Biochemist: The target is a bacterial putative pre-16S rRNA nuclease: MQEQPRILALDVGTKTIGVAVSDPLGITAQAVETIRRQSVTQDLAQLQRLVQLYNPERFVVGYPLSMSGAPGPQAQFVETFVEHLRGLELPIDYIDERLTTKQAATALIATGMRRDKRKAVIDQQAAVLILQSYLDRRSRRQAAPDAHQEP
The starting minibinder is: SEREREREIARALRRLYREALGKLIKKYASGEISKETAIRFLEEVLNQSNIPEEYREFLEYLKSQ

Modelled complex:
Amino acid sequence: MQEQPRILALDVGTKTIGVAVSDPLGITAQAVETIRRQSVTQDLAQLQRLVQLYNPERFVVGYPLSMSGAPGPQAQFVETFVEHLRGLELPIDYIDERLTTKQAATALIATGMRRDKRKAVIDQQAAVLILQSYLDRRSRRQAAPDAHQEP
Amino acid sequence: SEREREREIARALRRLYREALGKLIKKYASGEISKETAIRFLEEVLNQSNIPEEYREFLEYLKSQ
Repeated sequence: MQEQPRILALDVGTKTIGVAVSDPLGITAQAVETIRRQSVTQDLAQLQRLVQLYNPERFVVGYPLSMSGAPGPQAQFVETFVEHLRGLELPIDYIDERLTTKQAATALIATGMRRDKRKAVIDQQAAVLILQSYLDRRSRRQAAPDAHQEP
Repeated sequence: SEREREREIARALRRLYREALGKLIKKYASGEISKETAIRFLEEVLNQSNIPEEYREFLEYLKSQ
């Protein structure tokens, strides 16, 4: 069996981080857990535990952009967390395709989902949606690798 | 409402999972993965929420072979 490297996806909220992981075939995103945020140091320790467990090749982080392409107010606290996340020394990709949006990204924006107000299960499902959208977009880029479809 | 948002997330995820199932079926049909590998994959993925019925149907088909 030919296994793909794993990917950890994060839905970073003010109170929680929803976590999903890609399956070994790289086909589906699967729920892992919801981290209840305490401090940056404690949050990163929990993520390091997951890195040791899954040995992922990268993180994928949900990222809201305004229609102009500039970071919005909600993006700022995600960026702040991501700056600390870089300390784990794995590549970090964002996923948020506003104008050519797949239904998954549109559904996250359209729901008005507030990351800090979700039950643990909902936070995990948001992370799964983020990662599944990423896997789908990666698969389409491999089939048609020209054009600027990657952010 | 929260219930509407939950339903919209579930619908989007179910659609993406259907597309993902197409990829699995292609890998099995081409011989890239074995029947046993496909069964193990399906059994694990069926523990997730919002999995379309087609996944269980394909699993049952494989087991009947």

Structural biologist: All structures and outcomes here come from a prediction model, not from measurement.

Biochemist: What does R5Y/L13W do in the binder's first helix?

Structural biologist: R5 rests against target M113, and L13 against target Q125, V128 and L129. The pair is predicted to weaken binding, and the model cannot place the binder reliably. Tryptophan may crowd that helical surface, though either change could be responsible.

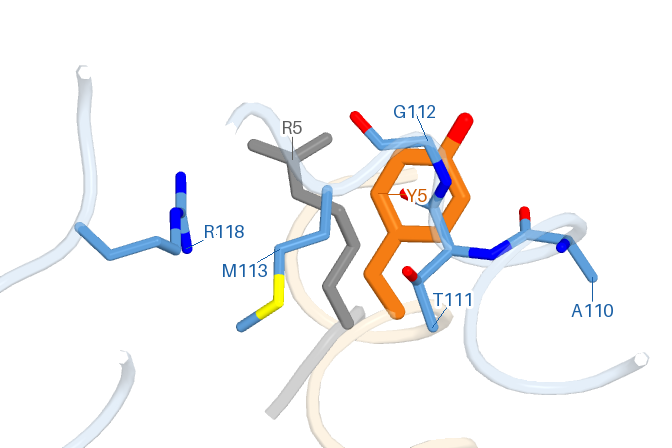
R5Y overlaid on the earlier pose near target M113 and R118, with the old side chain gray, the new orange and target residues blue. Each close-up shows one of several predicted models, with close polar atoms joined by dashes; the text goes by what most predictions agree on, which may be fewer bonds.

Biochemist: And A12R, in the same helix?

Structural biologist: A12 grazes target Q103, A104 and L129. This variant is less likely to bind, by the model, and its position is uncertain. There is probably too little room for arginine.

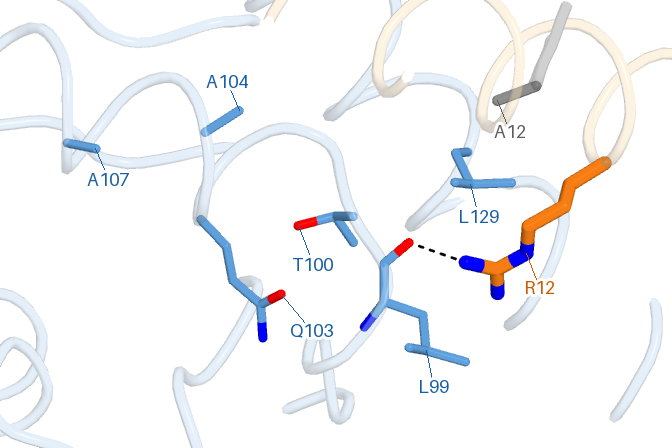
A12R near target Q103, A104 and L129.

Biochemist: What about I9Y/L24M/Y55Q?

Structural biologist: I9 lightly meets target T111, Q125 and L129, L24 leans on target I27, and Y55, in the third helix, brushes target T28. Together the changes are predicted to destabilize the complex. The binder shifts, M24 moves to target L25, and neither Y9 nor Q55 keeps a stable contact. Losing contacts with target R118, I122 and V128 may outweigh a new salt bridge elsewhere.

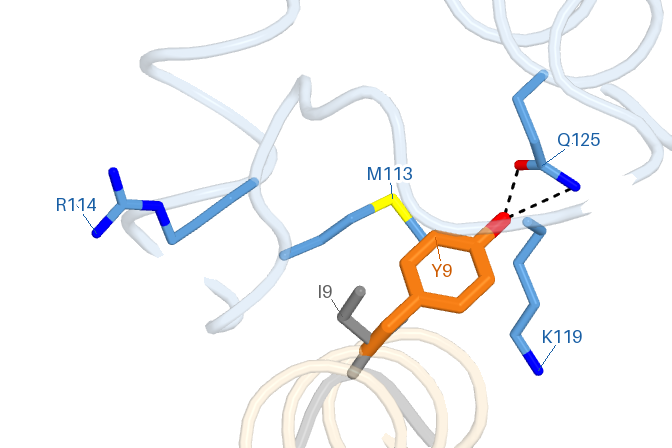
I9Y near target M113 and Q125, with the old binder overlaid on the new pose.

Biochemist: How does A20K fare?

Structural biologist: A20 just reaches target I27, T28 and Q132. Predicted binding weakens, with no dependable placement. A long, charged side chain may not fit between the helix and that target loop.

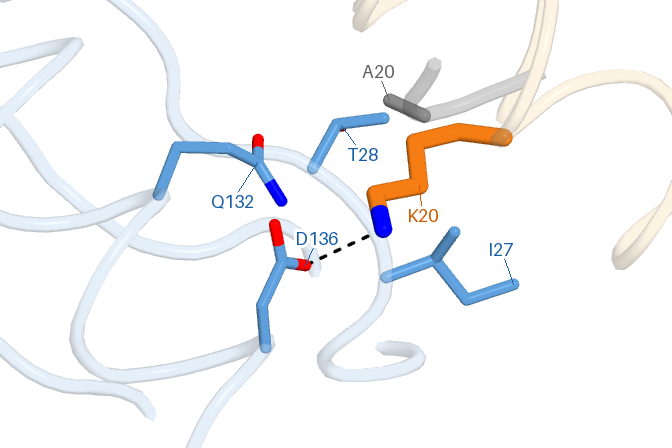
A20K near target I27, T28 and Q132.

Biochemist: And E8L/L16M?

Structural biologist: E8 skims target A107 and A110, while L16 lies against target Q132 and D136. The model rates binding less likely. L8 adds little, M16 trades D136 for L129, and contacts elsewhere with target R118, Q132 and S139 disappear. The helix may sit less snugly.

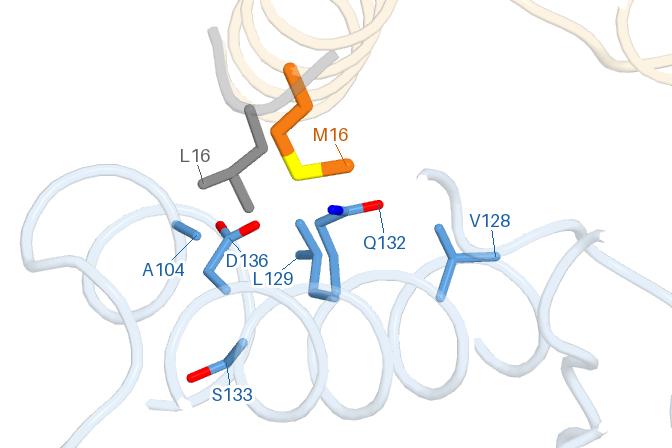
L16M near target L129, Q132 and D136.

Biochemist: What happens with E19I?

Structural biologist: E19 puts a negative charge near target D136. The change is predicted to strengthen binding, making this the current lead. The binder shifts and its E2 leaves target R118. I19 hardly reaches D136, so the benefit probably comes from removing repulsion.

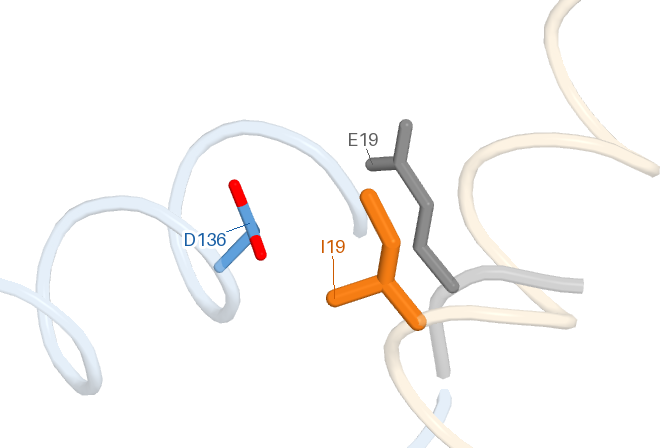
E19I beside target D136.

Biochemist: What about I9Q?

Structural biologist: In the current lead, I9 sits against target Q125. Glutamine is predicted to weaken binding sharply, leaving no trustworthy arrangement. With target L108, I122 and L129 nearby, this spot probably suits a compact hydrophobic side chain better than an amide.

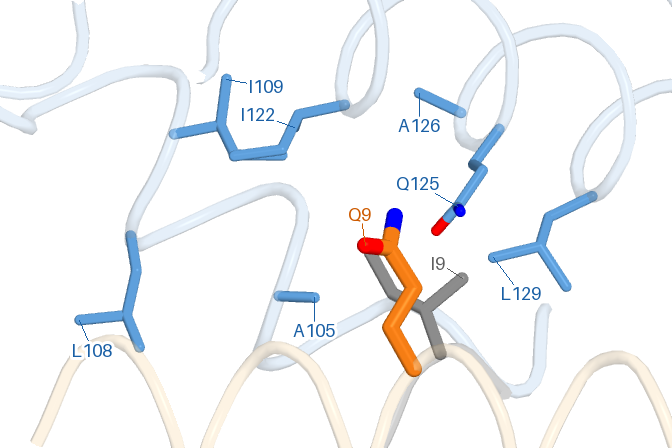
I9Q near target L108, I122, Q125 and L129.

Biochemist: And E2Y/S49R?

Structural biologist: E2 now has no consistent partner, and S49, in a loop, grazes target Q125. The pair is predicted to stabilize the complex greatly and becomes the current lead. Y2 nestles among target A105, L108, R118, K119 and I122, R49 lies along target V121 and Q125, and binder I9 gains target A126. The added contact surface probably helps, but this variant cannot divide the credit.

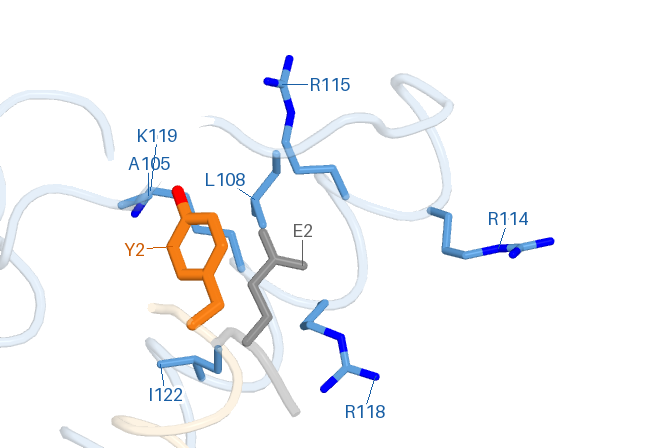
E2Y near target L108, R118, K119 and I122.

Biochemist: What does I19K/A29E/F41N do?

Structural biologist: I19 brushes target D136, A29 has no regular partner, and F41, in the second helix, covers target D23, L25, I27 and T28. Binding is more likely, by the model, so all three changes carry forward. N41 hydrogen-bonds to D23 and keeps L25, E29 stays clear, and K19 approaches the like-charged target R140. Binder R5 and A12 also gain contacts. These or the hydrogen bond may help, but no change is isolated.

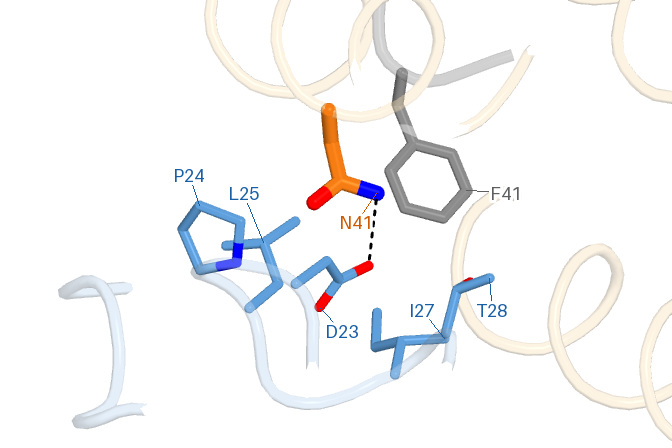
F41N near target D23, L25, I27 and T28.

Biochemist: And I33V, in the loop before that helix?

Structural biologist: I33 touches target M1 and L25. Predicted binding is essentially unchanged, and the current lead stays. Valine keeps both contacts, so the extra carbon seems dispensable.

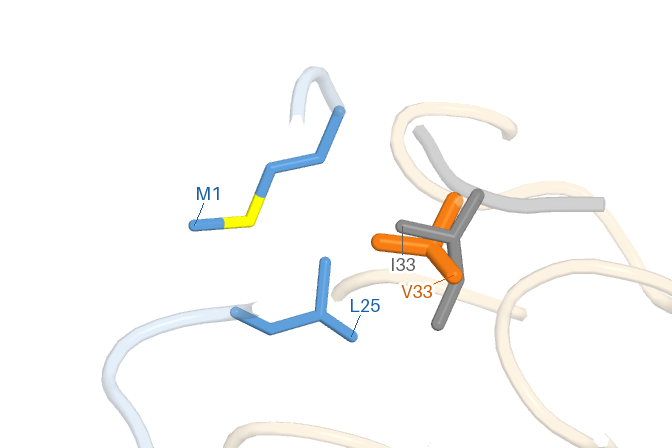
I33V beside target M1 and L25.

Biochemist: What about L16P?

Structural biologist: L16 spans target Q132, S133 and D136. The predicted complex is strongly destabilized. P16 retains only Q132, and binder A12, Y17 and V45 each lose a contact. Proline covers less surface and probably distorts the helix.

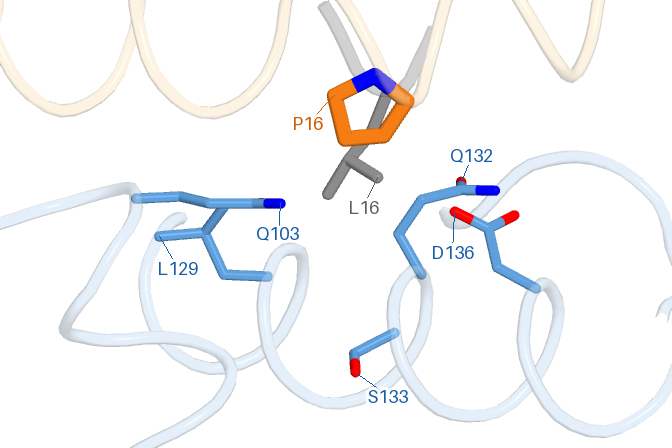
L16P near target Q132, S133 and D136.

Biochemist: How does N41L compare?

Structural biologist: N41 hydrogen-bonds to target D23 and touches target L25. The model finds binding about equally likely, so asparagine stays. Leucine meets D23, L25 and I27, while a few contacts elsewhere go. Hydrophobic contact may make up for the hydrogen bond.

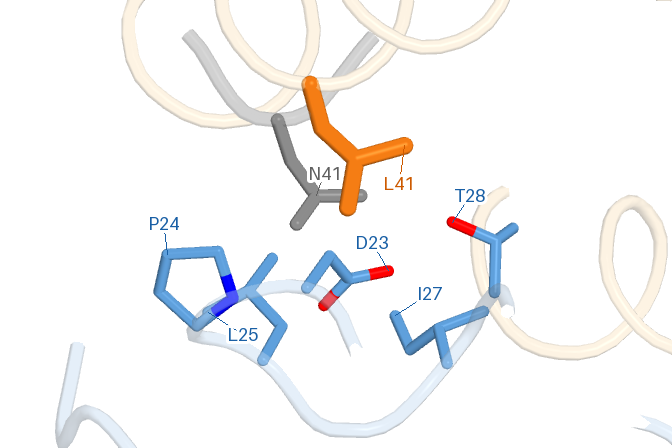
N41L near target D23, L25 and I27.

Biochemist: And E6R?

Structural biologist: E6 forms a salt bridge with target R118 and rests on target I122. Reversing the charge is predicted to weaken binding. The new arginine keeps I122 but loses the bridge, the likely cost, and hydrogen bonds from binder Y2 and K23 also go.

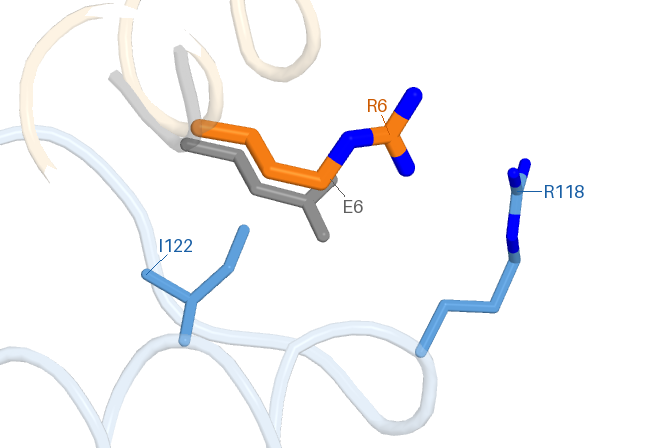
E6R beside target R118 and I122.

Biochemist: What happens with Y17I?

Structural biologist: Y17 fits against target T28 and Q132 and hydrogen-bonds to the backbone of target A29. The variant is far less likely to bind, by the model, and has no reliable placement. Isoleucine lacks the ring and hydroxyl that probably anchor the helix here.

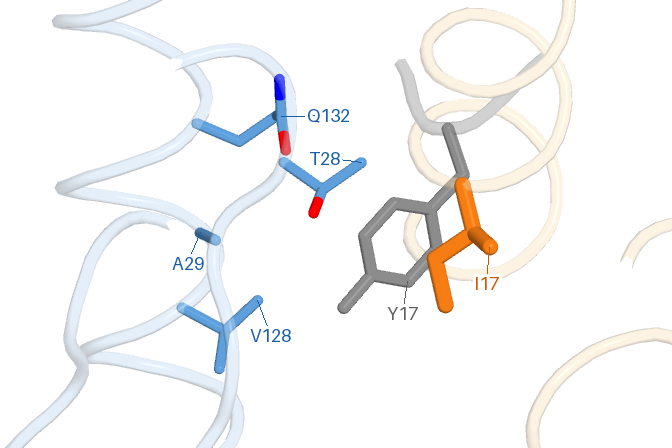
Y17I near target T28, A29 and Q132.

Biochemist: What about Y2D?

Structural biologist: Y2 now lies along target G112, M113, R114, K119 and I122, hydrogen-bonding to the backbone of M113 and R114. Predicted stability stays about level, and tyrosine is kept. D2 merely grazes I122, so the ring's contacts seem to matter little. That hints that S49R supplied much of the earlier gain, although the background has changed since.

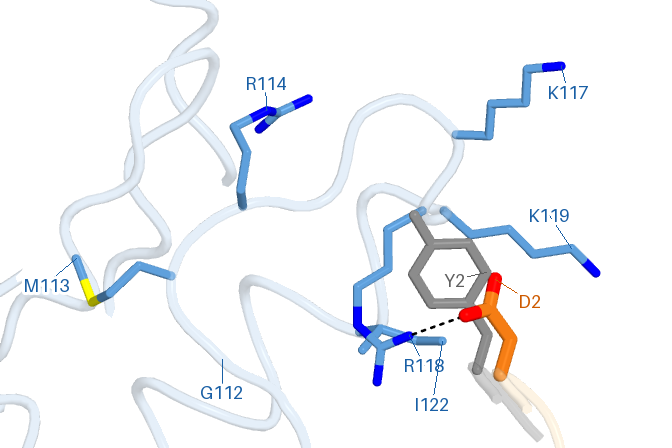
Y2D near target M113, R114, K119 and I122.

Biochemist: And E44R, in the second helix?

Structural biologist: E44 makes a salt bridge with target R6, touches target P24 and Q30, and hydrogen-bonds to Q30. The change is predicted to strengthen binding, giving a new lead. R44 still meets P24 and Q30, but loses both polar links and sits near the like-charged R6. The contacts do not explain the improvement.

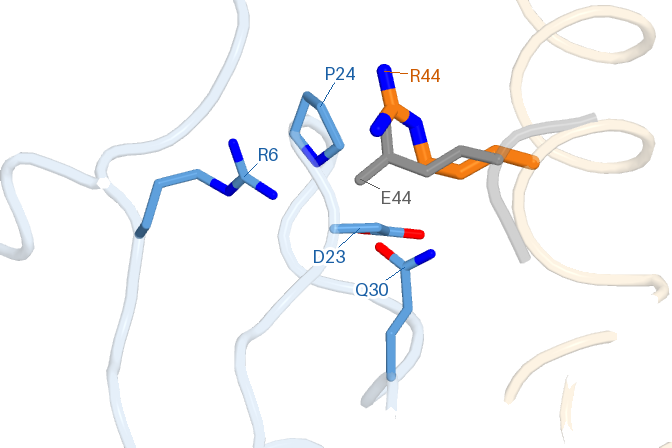
E44R near target R6, P24 and Q30.

Biochemist: Which design is best overall?

Structural biologist: That one, carrying E2Y/E19K/A29E/F41N/E44R/S49R. It has a confidently modelled interface and is predicted to bind far better than the start.
Its sequence is: SYREREREIARALRRLYRKALGKLIKKYESGEISKETAIRNLERVLNQRNIPEEYREFLEYLKSQ

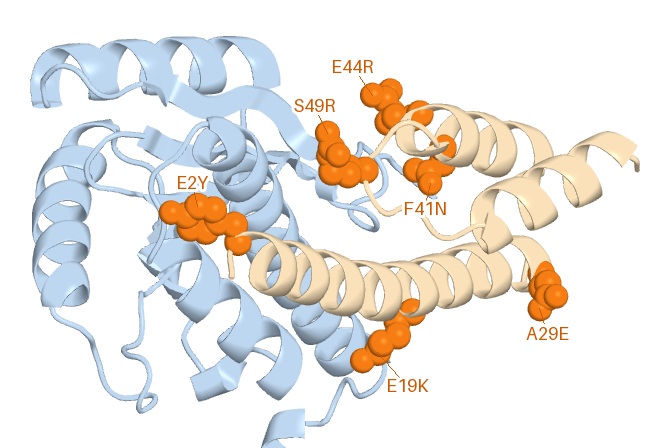
The final complex, with the target pale blue, the binder pale orange and changed side chains as orange spheres.

Biochemist: So what does this target want from a binder?

Structural biologist: The predictions favor a first helix that lays aliphatic side chains, I9, L13 and L16, along the target helix running from Q125 to D136. Beside them, Y17 supplies a ring and a hydrogen bond to the target's A29 backbone. Binder position 6 prefers an acid facing target R118, while position 19 does better without one. In the final model, K19 forms a salt bridge with target D136.

Further along, the favored design has R44, V45 and Q48 against target Q30, and R49 across target V121 and Q125, though R49 never appears as a lone change. Binder positions 2, 33 and 41 tolerate the alternatives tried. The predictions argue against long, charged replacements for the binder's alanines at 12 and 20, glutamine at 9, proline at 16, losing the tyrosine at 17 and, less certainly, large aromatics at 9 or 13.